# Minibinder edits against a PD-(D/E)XK nuclease family transposase

The target is a PD-(D/E)XK nuclease family transposase from Clostridiaceae.

Target sequence: MDKDIKRVEERLEYLSSDAKTIEIYKAREKSLHERANMISSAREEGIKEGIEKGIKKGIEKGIKEGIFKTAKNLLVMGMDEDTVSKATGLSVEEIKNLKQ

Starting binder: SRRLRRALARAISDFARALRDVTDALRRALERPGDDELFAEAQRGYRRFVVANRRLLRAIGDVMNS

All structures and binding effects here are model predictions, and experiments might show otherwise.

## L30I and Y46A

In the starting binder, the first incumbent, Leu30 of helix 1 rests against target Lys56, and Tyr46 of helix 2 covers target Ile59, Gly62 and Ile63. Predicted affinity decreases sharply with both replaced. Ile30 only grazes target Glu60, and Ala46 keeps just Ile59. Losing the ring probably uncovers nonpolar surface, although either edit could be responsible.

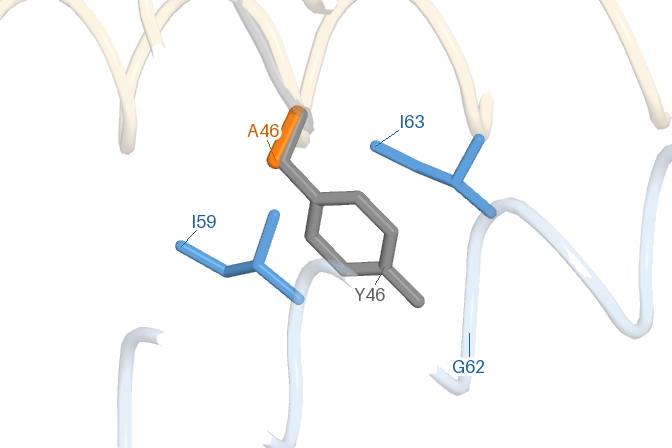
Y46A near target Ile59, Gly62 and Ile63, with the old side chain gray, the new one orange and target residues blue. The close-ups each come from a single predicted structure, whose polar contacts are dashed; some don't hold up in repeat predictions, and the text doesn't count them.

## L26A

Binder Leu26, in helix 1, lies against target Lys56, Ile59 and Glu60. Alanine here is predicted to impair binding severely. It scarcely reaches target Ile55, and the binder shifts, forming contacts elsewhere but losing the Ala29 backbone hydrogen bond to target Lys56 and the Asp36 salt bridge to target Lys48. Leucine's bulk likely holds this end in place.

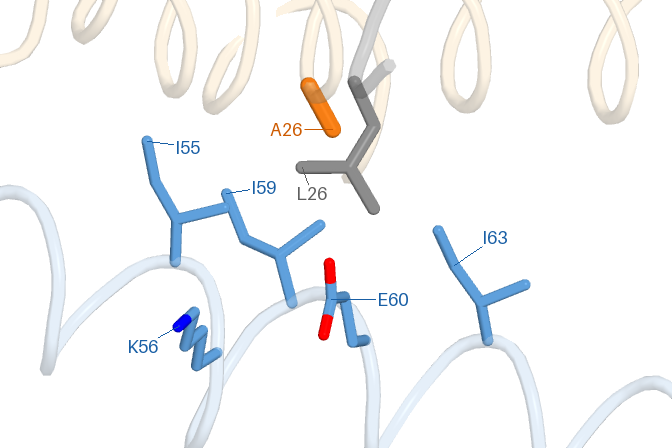
L26A with target Ile55, Lys56, Ile59, Glu60 and Ile63.

## A42V and V63L

On binder helix 2, Ala42 brushes target Ile59 and Val63 contacts target Met77. The mutant is predicted to weaken binding. Val42 gains packing against Ile59, but Leu63 largely leaves Met77, and binder Phe15 and Leu26 lose contacts. Either larger side chain may disturb how the helices sit.

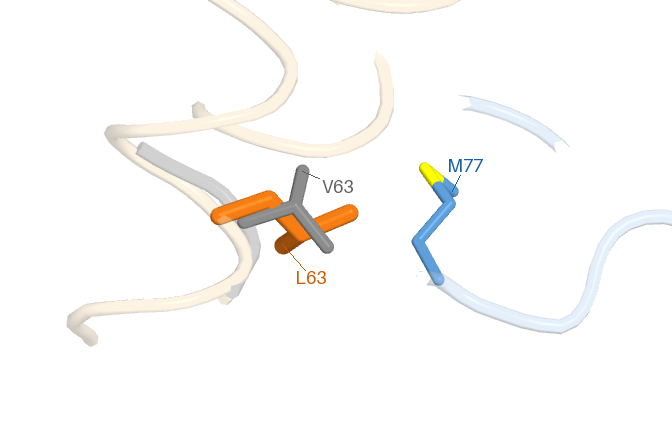
V63L beside target Met77.

## F15K and L57F

Binder Phe15, in helix 1, nestles among target Thr70, Ala87 and Thr88, while Leu57, in helix 2, meets target Lys69 and Asn73. Together the edits are predicted to be very harmful. No reliable binding arrangement emerges. Burying lysine's charge in place of a ring could be costly, but Phe57 may also contribute.

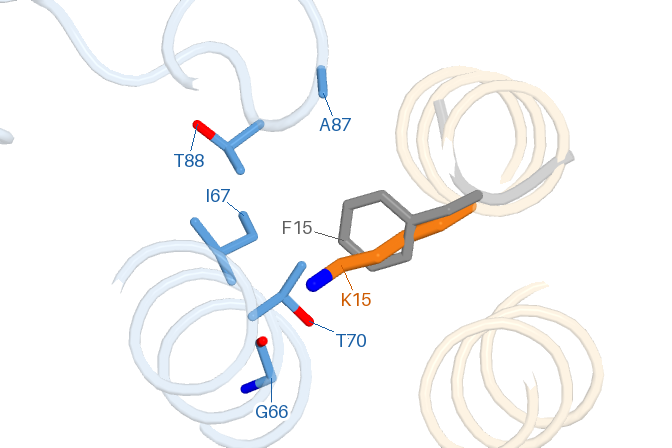
F15K laid onto the incumbent's pose, with target Gly66, Ile67, Thr70, Ala87 and Thr88.

## L26V

This edit shortens binder Leu26, the neighbor of target Lys56, Ile59 and Glu60. Predicted affinity decreases. Val26 makes only glancing contact with Ile59 and Glu60. Together with the alanine result, this suggests that the position needs reach as well as hydrophobicity.

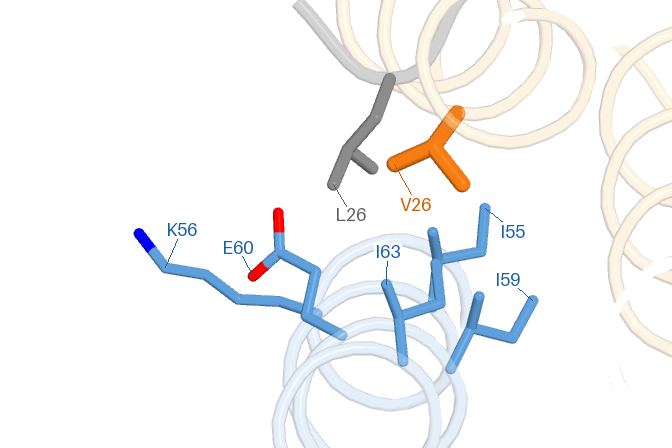
L26V with target Ile55, Lys56, Ile59, Glu60 and Ile63.

## G34R and L57Q

Gly34, in the binder's loop, skims target Glu52 and Lys56, and binder Leu57 leans on target Lys69 and Asn73. The pair is predicted to weaken binding greatly. Arg34 finds no lasting partner, while Gln57 keeps Lys69 and hydrogen-bonds to target Thr70 and Asn73. Binder Ala29 loses its backbone bond to Lys56, perhaps because the loop needs glycine's flexibility, though the edits cannot be separated.

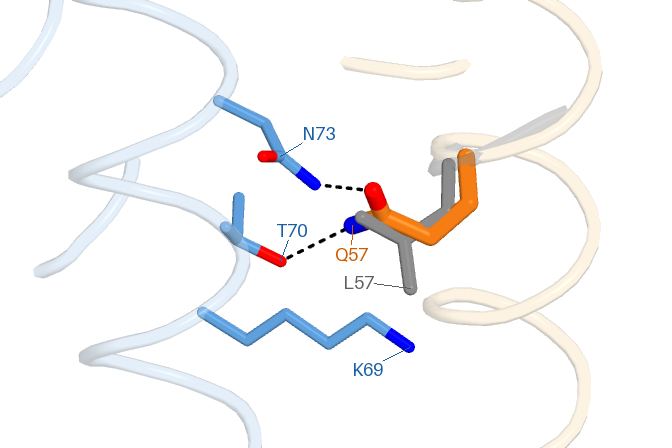
L57Q with target Lys69, Thr70 and Asn73.

## N53L

Binder Asn53, in helix 2, sits against target Gly66 and hydrogen-bonds to target Thr70. The edit is predicted to be harmful. Leu53 hardly engages either, and binder Phe15 and Leu56 lose contacts too. A branched, wholly nonpolar side chain may fit this partly polar spot poorly.

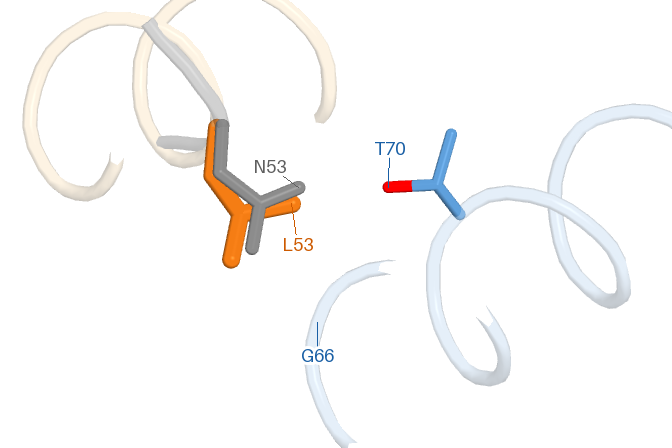
N53L with target Gly66 and Thr70.

## P33R and F49W

Pro33, in the binder's loop, lightly touches target Lys56, and Phe49, in helix 2, rests on target Ile63. A large decrease in predicted affinity follows. Arg33 just reaches target Glu49. Trp49 spreads over target Gly62, Ile63 and Gly66, but binder Phe15 and Leu26 lose contacts. The bigger ring or the altered loop may displace helix 1.

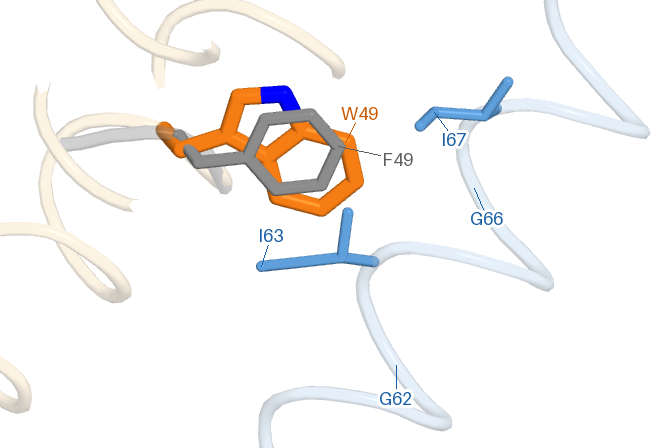
F49W with target Gly62, Ile63, Gly66 and Ile67.

## F49T

Threonine replaces binder Phe49, whose ring contacts target Ile63. This is predicted to impair binding greatly. The model cannot place the mutant with confidence. A small polar residue probably leaves a gap against this hydrophobic stretch.

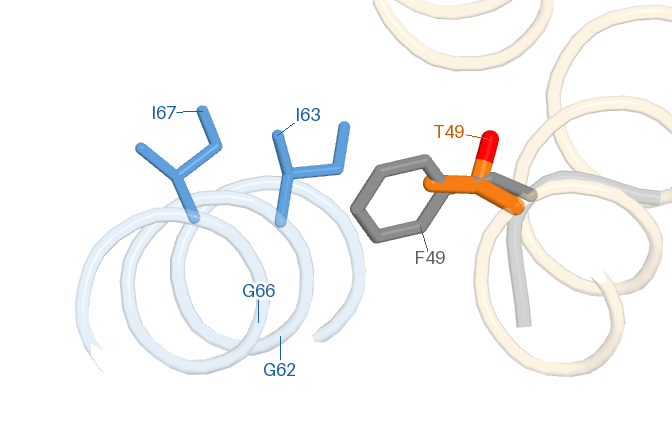
F49T laid onto the incumbent's pose, with target Gly62, Ile63, Gly66 and Ile67.

## F49Y and L57M

These edits alter binder Phe49, next to target Ile63, and binder Leu57, next to target Lys69 and Asn73. Predicted affinity decreases steeply. Tyr49 retains Ile63 and hydrogen-bonds to the target backbone at Ile63 and Ile67. Met57 trades Lys69 for target Thr70, which binder Leu56 loses. The new bonds may not repay burying a hydroxyl, but methionine could also be the cause.

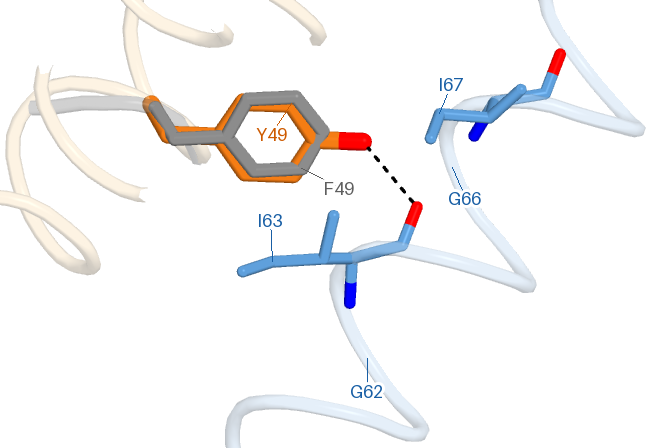
F49Y with target Gly62, Ile63, Gly66 and Ile67.

## F15W

Tryptophan enlarges binder Phe15, which lies among target Thr70, Ala87 and Thr88. The mutant is predicted to weaken binding drastically. Its placement on the target is uncertain. The larger ring may be hard to accommodate with the surrounding binder residues as they are.

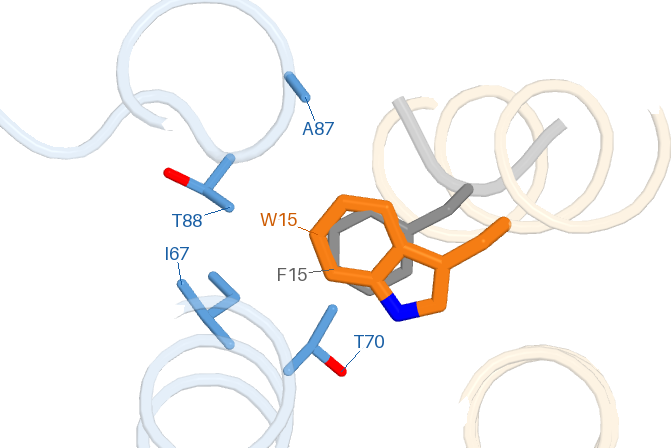
F15W with target Ile67, Thr70, Ala87 and Thr88.

## T23K

Binder Thr23, in helix 1, has no consistent contact with the target. Lysine is predicted to improve binding greatly, and the mutant becomes the incumbent. Lys23 only brushes target Ile67 and Thr88, while binder Ala16 gains target Ala87 and binder Ile12 leaves target Met79. These small changes do not explain so large an effect, though lysine's greater helix propensity may help.

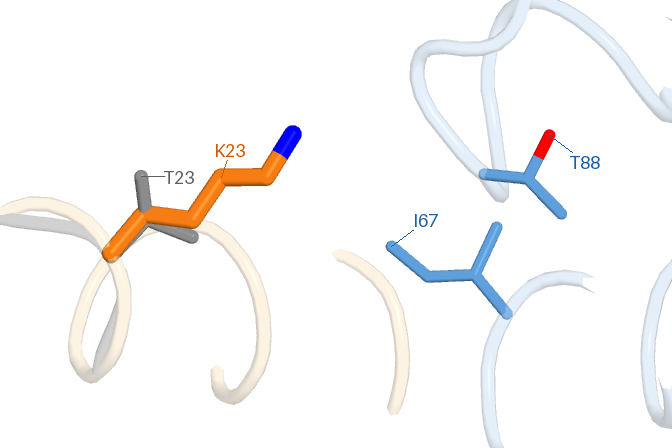
T23K with target Ile67 and Thr88.

## F15W and V22A

In the Lys23 incumbent, Phe15 still meets target Thr70, Ala87 and Thr88, and its helix 1 neighbor Val22 contacts target Ile63. The edits are predicted to be harmless but bring no clear gain, so neither is kept. Trp15 now fits against target Ile67, Thr70 and Thr88 and hydrogen-bonds to Thr70, while Ala22 barely reaches Ile63. Lys23, Ala22 or both may let the binder accommodate the larger ring.

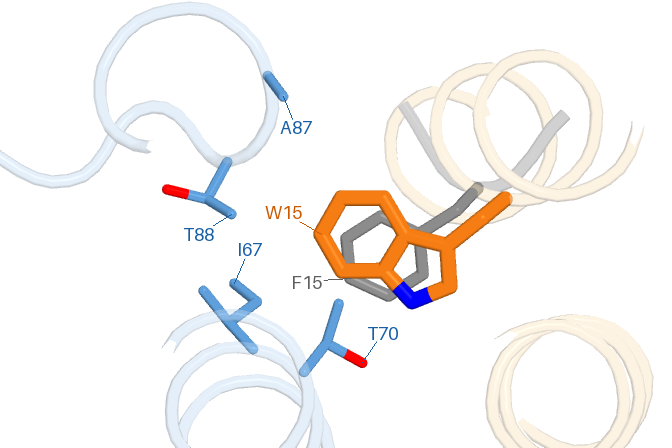
F15W with target Ile67, Thr70, Ala87 and Thr88.

## A29S and L56F

Binder Ala29, late in helix 1, bonds through its backbone to target Lys56, and binder Leu56, in helix 2, touches target Thr70. Changing both is predicted to impair binding. Ser29 adds a hydrogen bond to Lys56 and Phe56 extends to target Leu74, but binder Phe15 loses target Ala87 and Thr88, and binder Ala16 loses Ala87. The new ring may crowd Phe15, although serine could also destabilize its helix.

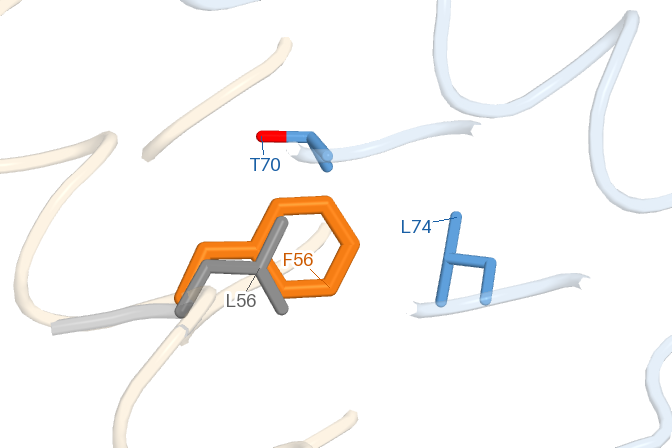
L56F with target Thr70 and Leu74.

## F39K

Binder Phe39, early in helix 2, lies across target Glu52, Ile55 and Lys56. Lysine is predicted to be highly harmful. Lys39 keeps only a faint contact with Glu52. Any attraction to the glutamate apparently cannot replace a ring covering isoleucine and the nonpolar stems of the charged residues.

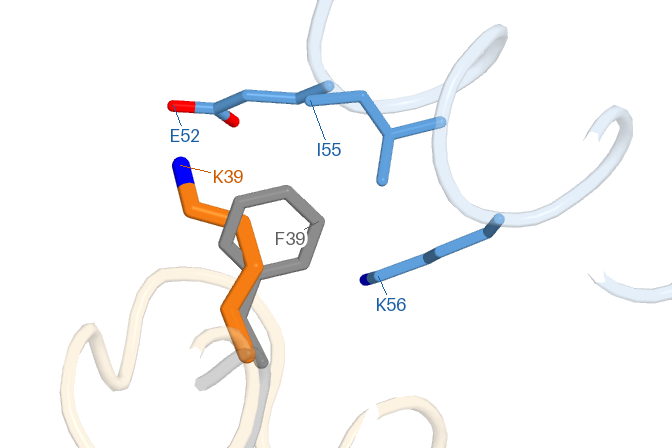
F39K with target Glu52, Ile55 and Lys56.

## F15V

Valine takes the place of binder Phe15 beside target Thr70, Ala87 and Thr88. Predicted affinity decreases greatly. No dependable pose is found. Valine is probably too short to fill a site where only aromatic residues have been tolerated.

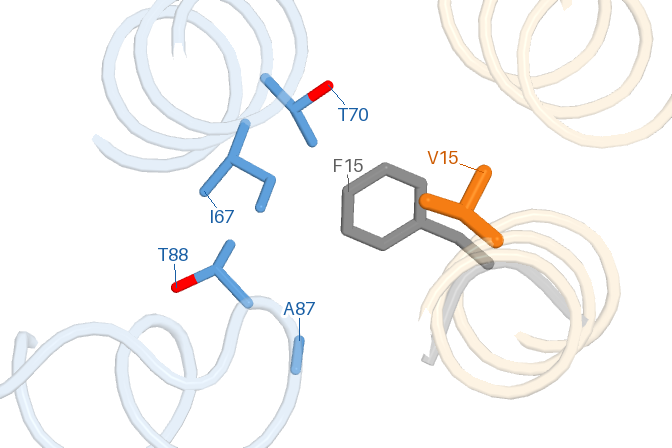
F15V laid onto the incumbent's pose, with target Ile67, Thr70, Ala87 and Thr88.

## V22A and N53K

In the incumbent, Val22 contacts target Ile63 and Asn53 hydrogen-bonds to target Thr70. The pair is predicted to strengthen binding, and both edits join Lys23 in the new incumbent. Ala22 only skims Ile63, and Lys53 lies against target Gly66 without the Thr70 bond, which is evidently dispensable here. Lysine's flexible stem may fit where leucine did not, and both new residues favor helices, but neither edit is tested alone.

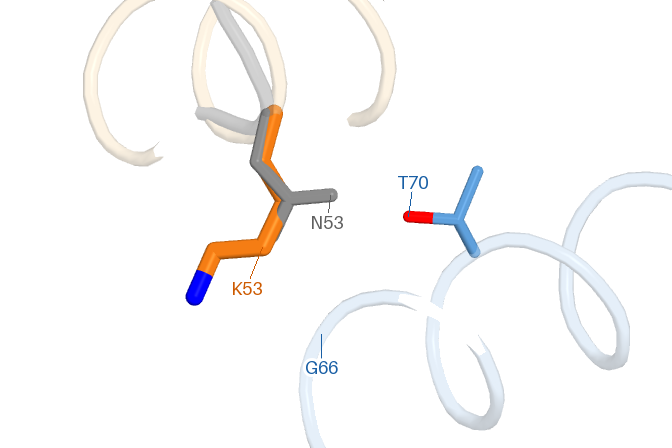
N53K with target Gly66 and Thr70.

## A22G

Glycine removes the methyl group of binder Ala22, which is in marginal contact with target Ile63. Predicted affinity is essentially unchanged, and the incumbent keeps alanine. Gly22 remains just within reach of Ile63, suggesting that this side chain contributes little.

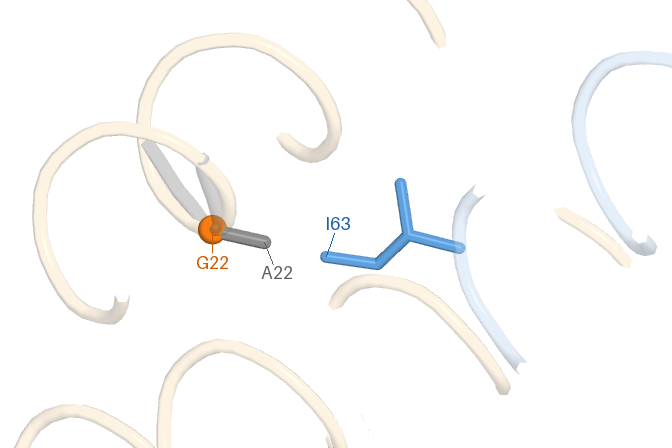
A22G beside target Ile63.

## Final design and target preferences

The best design carries V22A, T23K and N53K and is predicted to bind far more strongly than the starting binder. Its interface is modelled with confidence, with Lys23 now against target Ile63.

Final binder: SRRLRRALARAISDFARALRDAKDALRRALERPGDDELFAEAQRGYRRFVVAKRRLLRAIGDVMNS

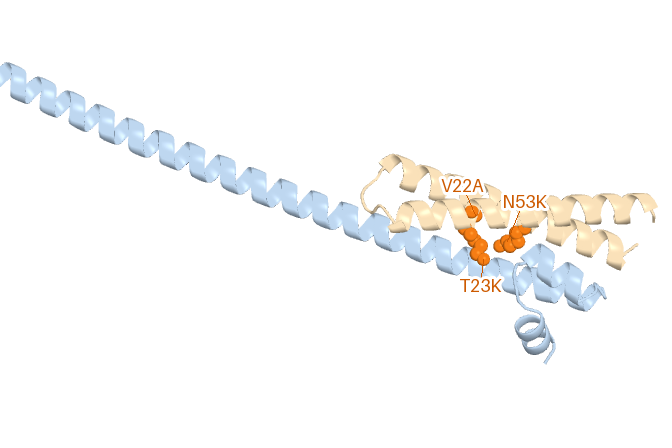
The whole final complex, with the target pale blue, the binder pale orange and side chains that differ from the start as orange spheres.

The predictions favor large nonpolar side chains along the target's helical face. Single edits support an aromatic residue at binder position 15 by target Thr70, Ala87 and Thr88, leucine at 26 by target Lys56, Ile59 and Glu60, phenylalanine at 39 over target Ile55, and phenylalanine at 49 over target Ile63. Tryptophan at 15 depends on its context. Binder Tyr46 and Leu57 also appear worth keeping, though they change only in pairs. Binder Leu8, Ile60, Val63 and Met64 surround target Met77, but this cluster is little tested.

The predictions also favor lysine at binder position 23 and, together with a small residue at 22, lysine at 53. They disfavor shrinking the main hydrophobic residues, making them polar or charged, and placing leucine at 53. Extra bulk or hydrogen bonds do not ensure a predicted gain, particularly when Phe15 or Leu26 loses contacts in exchange.